# Side-chain changes in a minibinder against a YmgB/AriR family protein

The binder covered a largely helical surface of a Yersiniaceae biofilm development regulator of the YmgB/AriR family, where nonpolar side chains lie among charged and polar ones. All structures and binding effects described here were computed, and none was measured.

Target sequence: MSIHYLTDDDAQQLGEMEKMLGRCMIDLIIRKRTINTANILSQIVKKMEETPDENQFLLYRNALEFVGTQAK

Starting binder, 89 residues: QKNSKKKRRKKRRIFLLIEVLGRMFKSLKERNEINEEALEFIIILYEQIRERFEELEDEDEEIEFELEELEELIEDYIEELADEEDDDD

Structure prediction before any mutation:
Amino acid sequence: MSIHYLTDDDAQQLGEMEKMLGRCMIDLIIRKRTINTANILSQIVKKMEETPDENQFLLYRNALEFVGTQAK
Amino acid sequence: QKNSKKKRRKKRRIFLLIEVLGRMFKSLKERNEINEEALEFIIILYEQIRERFEELEDEDEEIEFELEELEELIEDYIEELADEEDDDD
Repeated sequence: MSIHYLTDDDAQQLGEMEKMLGRCMIDLIIRKRTINTANILSQIVKKMEETPDENQFLLYRNALEFVGTQAK
Repeated sequence: QKNSKKKRRKKRRIFLLIEVLGRMFKSLKERNEINEEALEFIIILYEQIRERFEELEDEDEEIEFELEELEELIEDYIEELADEEDDDD
């Protein structure tokens, strides 16, 4: 994550990641599952396996790495 | 050959997952942030990646090597934790 101003492309990619993570969070909430790092990571992996779109797969991979390396 | 294209895509996805797991494990280990929950996920992800590789039924020595390297790293870390619990300086 850069502390500099984001380009338009960087902002769009961040927005896509936010949407994806939001869907993962909503899925957990609807299913009454605990919101924790392990459950979020599992949802991301599930989405990666389901997507036929390679661009979406790479987006999910970046999200997986971000959440996985930032968790405590 | 549609099946060949699909198999190549699945192999590339396996490589990408291996890279992510390796970077995640290394990053958390260097920060001393692998707790029980994170370790459980790392093991589950490793097993899922290996399952996807074995479903290909295609011998790929590079993928096998990378998976074995990851397994050894994870097992070595688990052994380090067991040694620390013994408190046998």

Each mutant was built on, and compared with, the best design so far, called the working design. All changes were in the binder.

## 1. Position 16

The change p.Leu16Val increased predicted affinity and was kept. Valine in helix 1 packed against target Phe57 and Arg61, as leucine had, suggesting that a smaller nonpolar group sufficed. Binder Phe41 also gained contact with target Thr37 and lost it with Leu64.

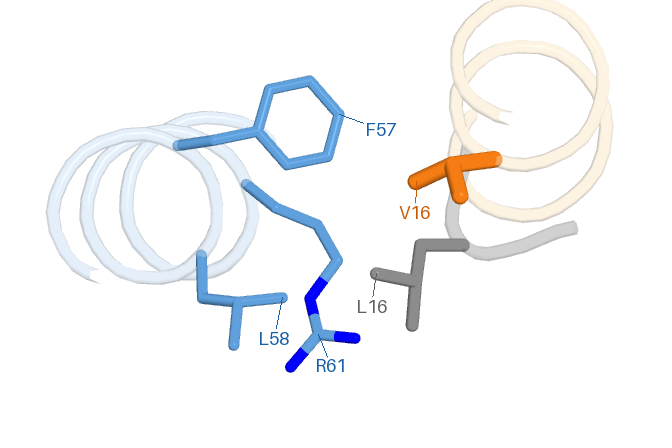
Close-up of p.Leu16Val with target Phe57, Leu58 and Arg61, showing the old side chain in gray, the new in orange and target residues in blue. In every panel, a dashed line is a polar contact in that particular model; some don't hold up in repeat predictions, and the text doesn't count them.

## 2. Positions 23, 24 and 41

Combining p.Arg23Lys/p.Met24Leu/p.Phe41Leu was predicted to destabilize the complex greatly. In helix 1, Arg23 had formed a salt bridge with target Glu65, and Met24 had rested on Leu64, Gly68 and Thr69. Phe41, in helix 2, had covered target Thr37, Ala38, Leu41 and Gly68. The mutant could not be placed reliably, and no single change could be blamed.

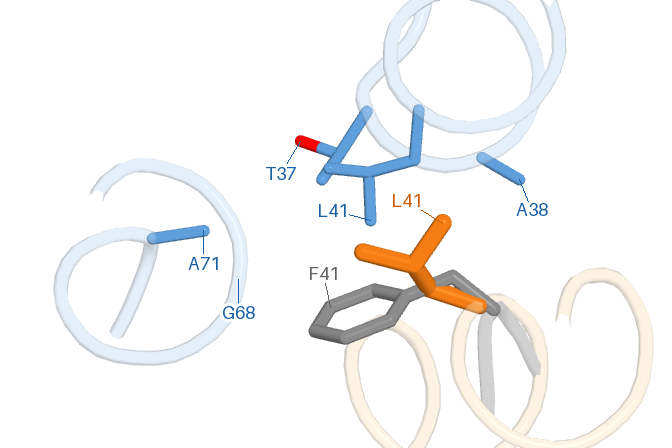
The p.Phe41Leu change overlaid on the earlier pose, with target Thr37, Ala38, Leu41, Gly68 and Ala71.

## 3. Position 21

With p.Leu21Val, predicted affinity increased, and the change was carried forward. Neither side chain at this helix 1 position made lasting contact with the target. Binder Glu33 gained a salt bridge to target Lys72, so the effect may have been indirect.

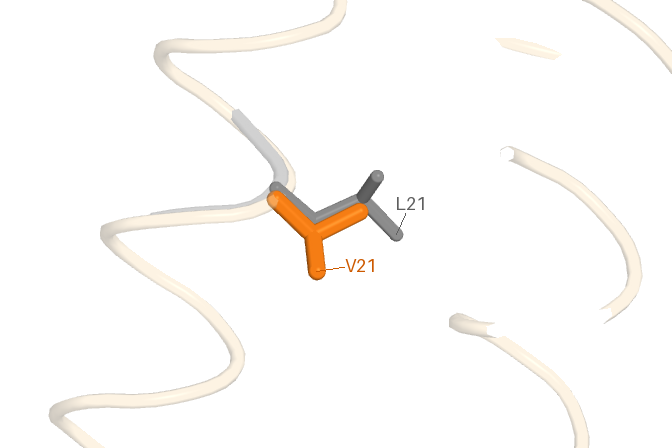
Close-up of p.Leu21Val, with no target residue near enough to draw.

## 4. Position 40

Predicted affinity was essentially unchanged by p.Glu40Tyr, which was not kept. Tyrosine in helix 2 reached target Ala38, whereas glutamate had no steady partner. The added packing apparently contributed little.

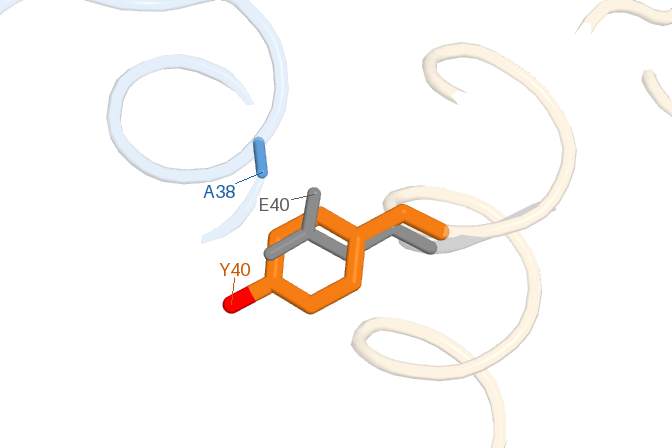
Close-up of p.Glu40Tyr with target Ala38.

## 5. Position 37

The p.Glu37Asp mutant had about the same predicted affinity and was set aside. The shorter acid in helix 2 lost glutamate's hydrogen bond to target Thr37, while binder Arg23 gained packing on Glu65. The hydrogen bond appeared dispensable.

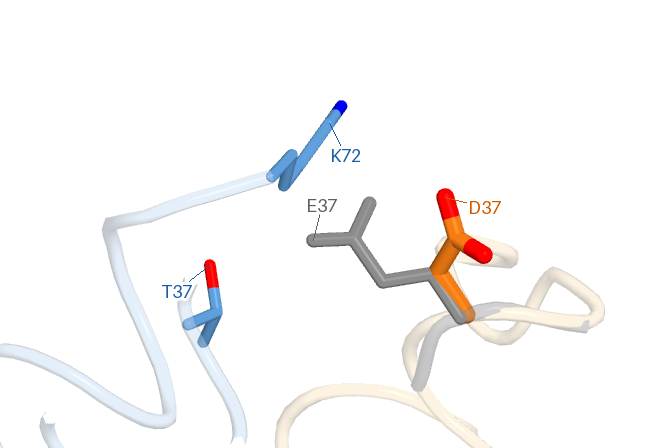
Close-up of p.Glu37Asp with target Thr37 and Lys72.

## 6. Positions 13 and 52

The pair p.Arg13Met/p.Arg52Gln sharply decreased predicted affinity. In helix 1, Arg13 had hydrogen-bonded to the backbone of target Met48 and Thr51, paired with Glu54 and packed on Phe57. In helix 2, Arg52 had paired with target Glu49. No dependable binding geometry emerged, possibly because both positive charges were removed beside an acidic patch.

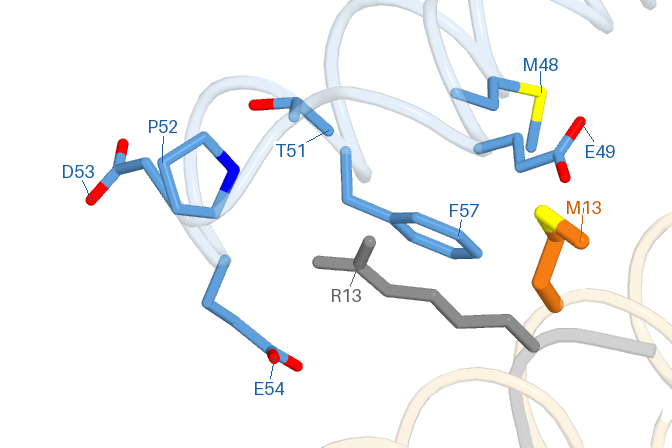
Close-up of p.Arg13Met with target Met48, Thr51, Glu54, Phe57 and their neighbours.

## 7. Positions 31 and 51

Together, p.Arg31Asn/p.Glu51Asp left predicted affinity about level and were not retained. Asparagine in helix 1 lost arginine's hydrogen bond to the backbone of target Thr69, evidently at little cost. Position 51, in helix 2, had no steady target partner either way.

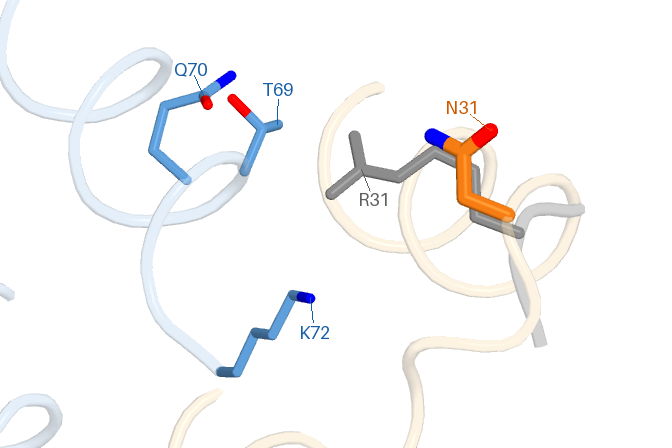
Close-up of p.Arg31Asn with target Thr69, Gln70 and Lys72.

## 8. Position 28

The change p.Leu28Glu was predicted to destabilize the complex severely. Leucine in helix 1 had packed against target Thr69, which glutamate only grazed. Binder Arg31, Phe41 and Gln48 lost contacts with target Thr69, Ala38 and Ser42, respectively, and binder Glu55 approached the like-charged Glu49, although binder Leu45 gained packing on Leu64. A charge at this packing site probably unsettled the wider interface.

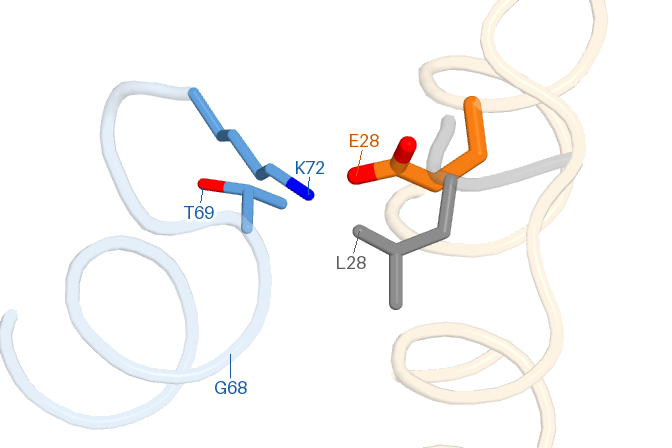
Close-up of p.Leu28Glu with target Gly68, Thr69 and Lys72.

## 9. Positions 13 and 41

For p.Arg13Asn/p.Phe41Tyr, predicted affinity hardly moved, and neither change was kept. Asn13 still touched target Phe57 but lacked arginine's hydrogen bonds and salt bridge. Tyr41 preserved the ring's packing and added a hydrogen bond to the backbone of target Gly68, while binder Gln48 lost contacts with Ser42 and Val45. Gains may have offset losses, but Arg13 was replaceable in this setting.

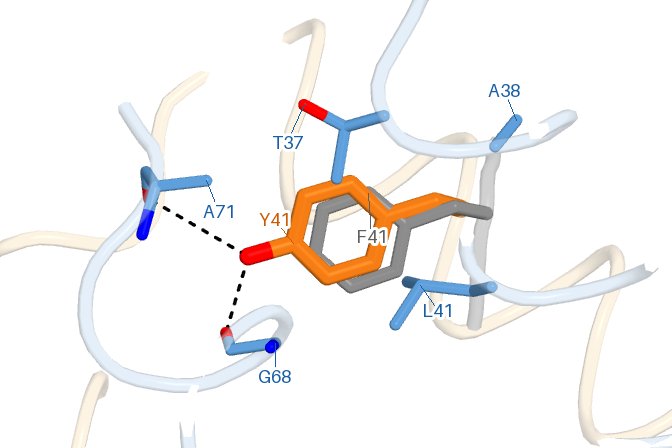
Close-up of p.Phe41Tyr with target Thr37, Ala38, Leu41, Gly68 and Ala71.

## 10. Positions 31, 33 and 52

A large decrease in predicted affinity followed p.Arg31His/p.Glu33Val/p.Arg52Glu. Arg31 had bonded to the backbone of target Thr69, the loop residue Glu33 had paired with Lys72, and Arg52 with Glu49. The mutant's placement was uncertain. Repulsion between the new Glu52 and target Glu49 was a plausible cause, though it was not tested separately.

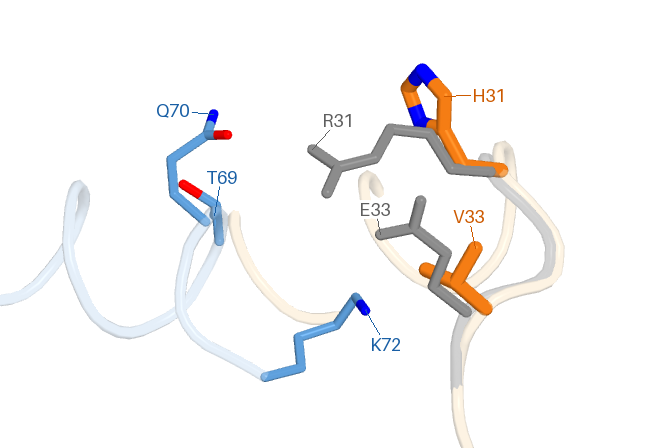
The p.Glu33Val and p.Arg31His changes overlaid on the earlier pose, with target Thr69, Gln70 and Lys72.

## 11. Positions 24, 41 and 86

The mutant p.Met24Ile/p.Phe41Ala/p.Asp86Ala showed no appreciable shift in predicted affinity and was not adopted. Ile24 kept methionine's partners and added target Glu65, whereas Ala41 touched only target Ala38. Position 86, in helix 3, made no steady contact. Extra packing at position 24 may have compensated for the missing ring.

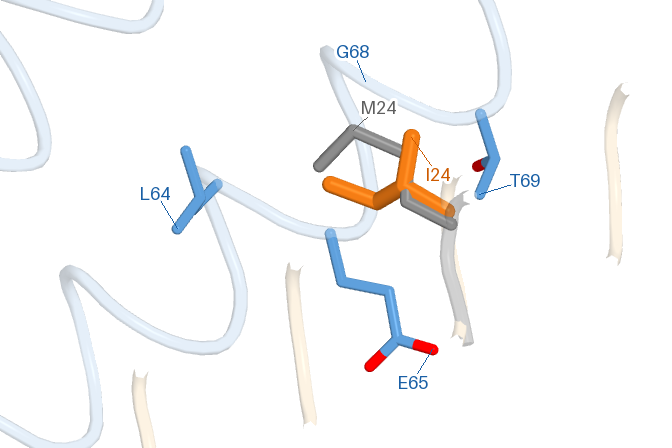
Close-up of p.Met24Ile with target Leu64, Glu65, Gly68 and Thr69.

## 12. Positions 24, 27 and 38

The combination p.Met24Ile/p.Ser27His/p.Ala38Lys was predicted to stabilize the complex and became the working design. Ile24 again added target Glu65, and His27 in helix 1 packed on Thr69, which serine had scarcely reached. In helix 2, where alanine had no partner, Lys38 hydrogen-bonded to the backbone of target Ala71 and lay against Lys72. Binder Arg31 and Glu33 lost their contacts with target Thr69 and Lys72. Closer coverage of the target's C-terminal end probably outweighed those losses, although no change was isolated.

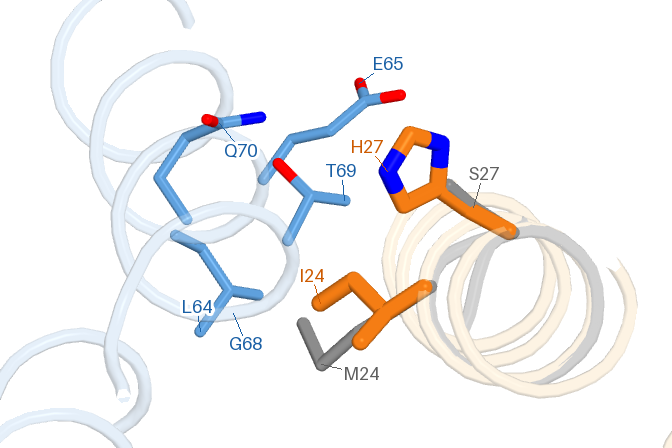
Close-up of p.Met24Ile and p.Ser27His with target Leu64, Glu65, Gly68, Thr69 and Gln70.

## 13. Positions 1 and 52

Predicted affinity increased with p.Gln1Ser/p.Arg52Ile, and both changes were retained. The N-terminal residue had no steady target contact in either form. Ile52 packed on target Glu49 without arginine's salt bridge, and binder Glu55 came near that same acid. These contacts did not explain the gain, but the salt bridge was evidently not required.

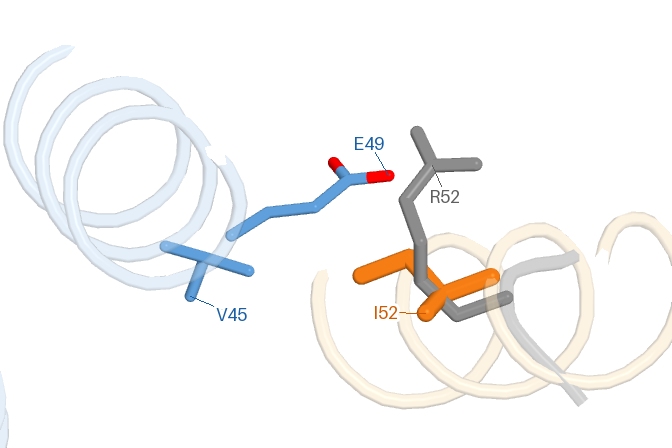
Close-up of p.Arg52Ile with target Val45 and Glu49.

## 14. Positions 23 and 45

Introducing p.Arg23Met/p.Leu45Gln decreased predicted affinity steeply. Arg23 had paired with target Glu65, and Leu45 in helix 2 had packed on target Leu41. No reliable arrangement of the complex was found. Either the lost charge or the polar amide facing a leucine could have been responsible.

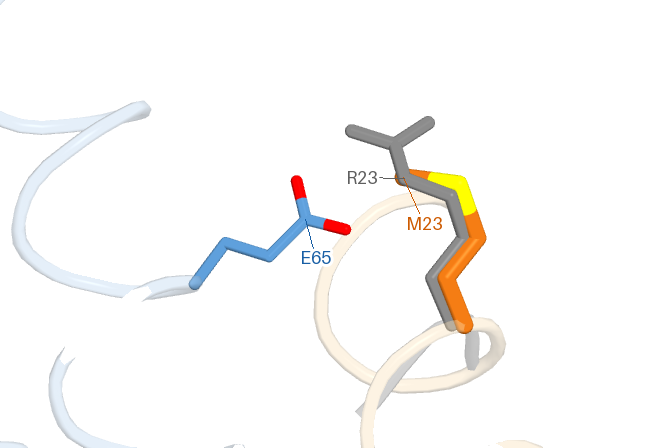
The p.Arg23Met change overlaid on the earlier pose, with target Glu65.

## 15. Positions 65 and 81

The changes p.Phe65Asp/p.Leu81Val were roughly neutral for predicted affinity and were dropped. Both lay in helix 3 and had no lasting target contact before or after, consistent with their lack of effect.

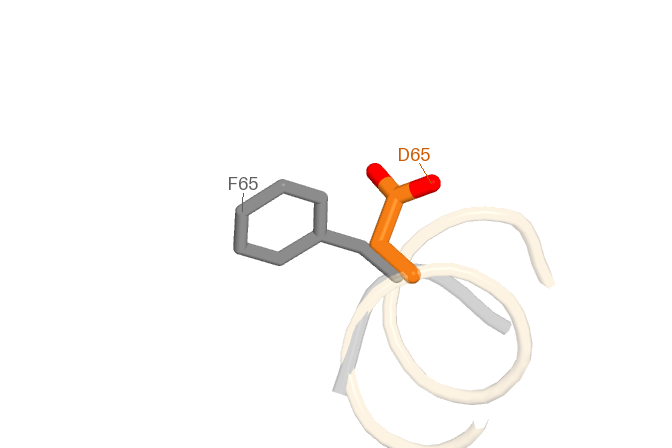
Close-up of p.Phe65Asp, with no target residue near enough to draw.

## 16. Position 17

On its own, p.Leu17Met was predicted to destabilize the complex greatly. Leucine in helix 1 had packed against target Val45 and Met48, and the mutant had no trustworthy bound position. Because methionine is also nonpolar, leucine's branched shape probably mattered.

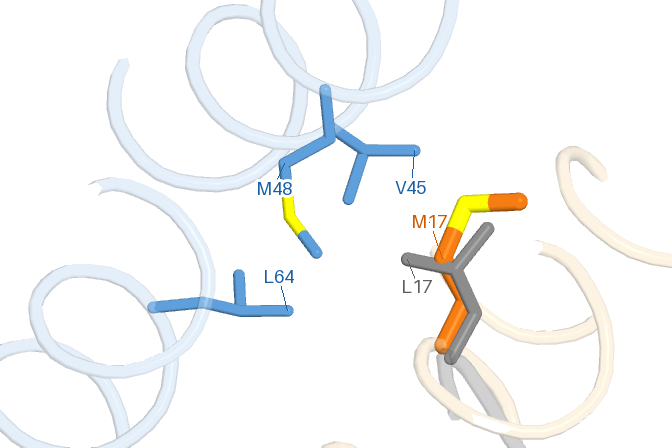
The p.Leu17Met change overlaid on the earlier pose, with target Val45, Met48 and Leu64.

## 17. Positions 20, 27 and 28

With p.Val20Leu/p.His27Arg/p.Leu28Ile, predicted affinity decreased. Leu20 in helix 1 kept valine's contacts with target Arg61, Leu64 and Glu65. Arg27 stayed on target Thr69 and added a salt bridge to Glu65, and binder Arg31 regained its bond to the Thr69 backbone. Ile28, however, only brushed target Gly68 and Thr69. Looser packing there would fit the p.Leu28Glu result, though crowding by Leu20 was also possible.

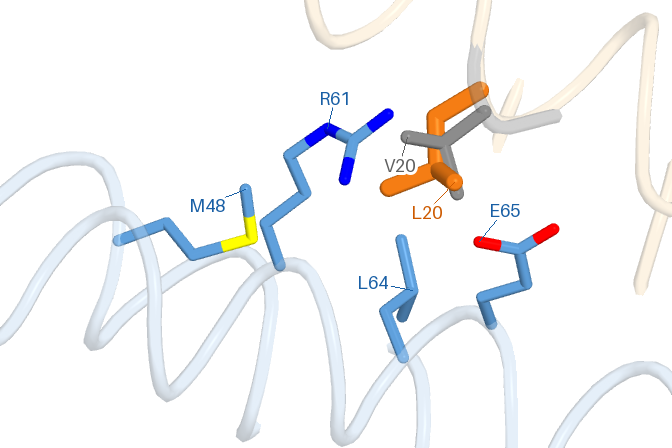
Close-up of p.Val20Leu with target Met48, Arg61, Leu64 and Glu65.

## 18. Positions 3 and 53

Predicted affinity stayed much the same with p.Asn3Leu/p.Phe53Tyr, which were not kept. Neither position, in helices 1 and 2 respectively, engaged the target steadily with either side chain.

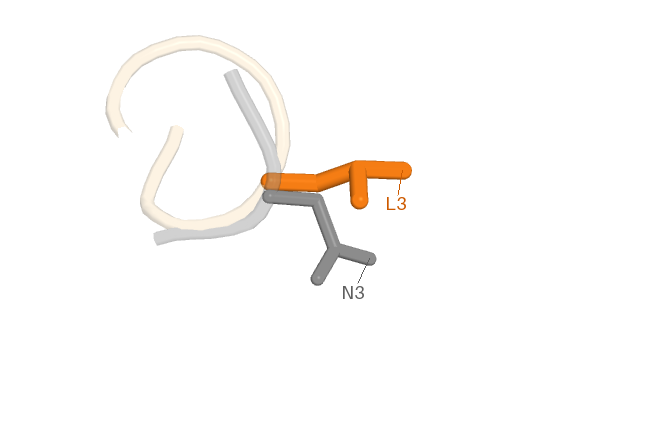
Close-up of p.Asn3Leu, with no target residue near enough to draw.

## The final design and the target's preferences

The best design was mutant 13, carrying p.Gln1Ser/p.Leu16Val/p.Leu21Val/p.Met24Ile/p.Ser27His/p.Ala38Lys/p.Arg52Ile. Its predicted affinity was far above that of the starting binder, and its interface was modelled with confidence.

Final sequence: SKNSKKKRRKKRRIFVLIEVVGRIFKHLKERNEINEEKLEFIIILYEQIREIFEELEDEDEEIEFELEELEELIEDYIEELADEEDDDD

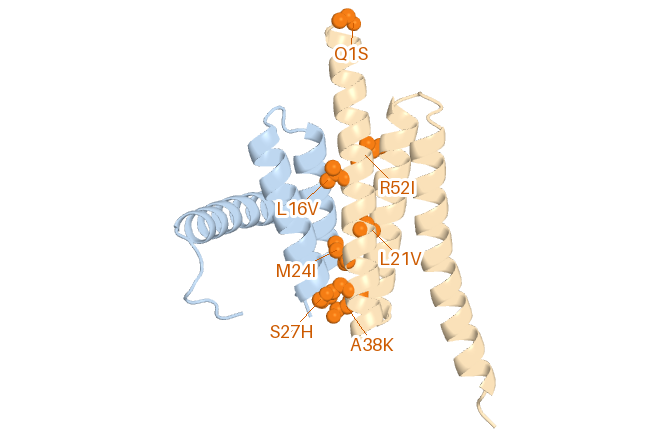
The final complex, with the target pale blue, the binder pale orange and side chains that differ from the start as orange spheres.

The predictions favored branched nonpolar side chains along binder helix 1: Val16 against target Phe57 and Arg61, Leu17 against Val45 and Met48, Val20 and Ile24 around Leu64 and Glu65, and Leu28 against Thr69. Single changes supported positions 16, 17 and 28 most directly, along with valine at the noncontacting position 21. Helix 2 supplied Phe41 and Leu45 against target Leu41, and the polar Gln48 at Ser42. His27 and Lys38, near the target's C-terminal end, and Ile52, against target Glu49, were favored only as parts of combinations.

Binder Arg13 and Arg23 complemented target Glu54 and Glu65. Arg13, like Phe41, could be replaced in some settings, whereas both mutants lacking Arg23 fared very poorly, though each carried other changes. The predictions argued against methionine at position 17, glutamate at 28 and, less certainly, an acid at 52 or a polar residue at 45. Overall, they favored preserving well-fitted nonpolar packing over simply adding salt bridges or hydrogen bonds.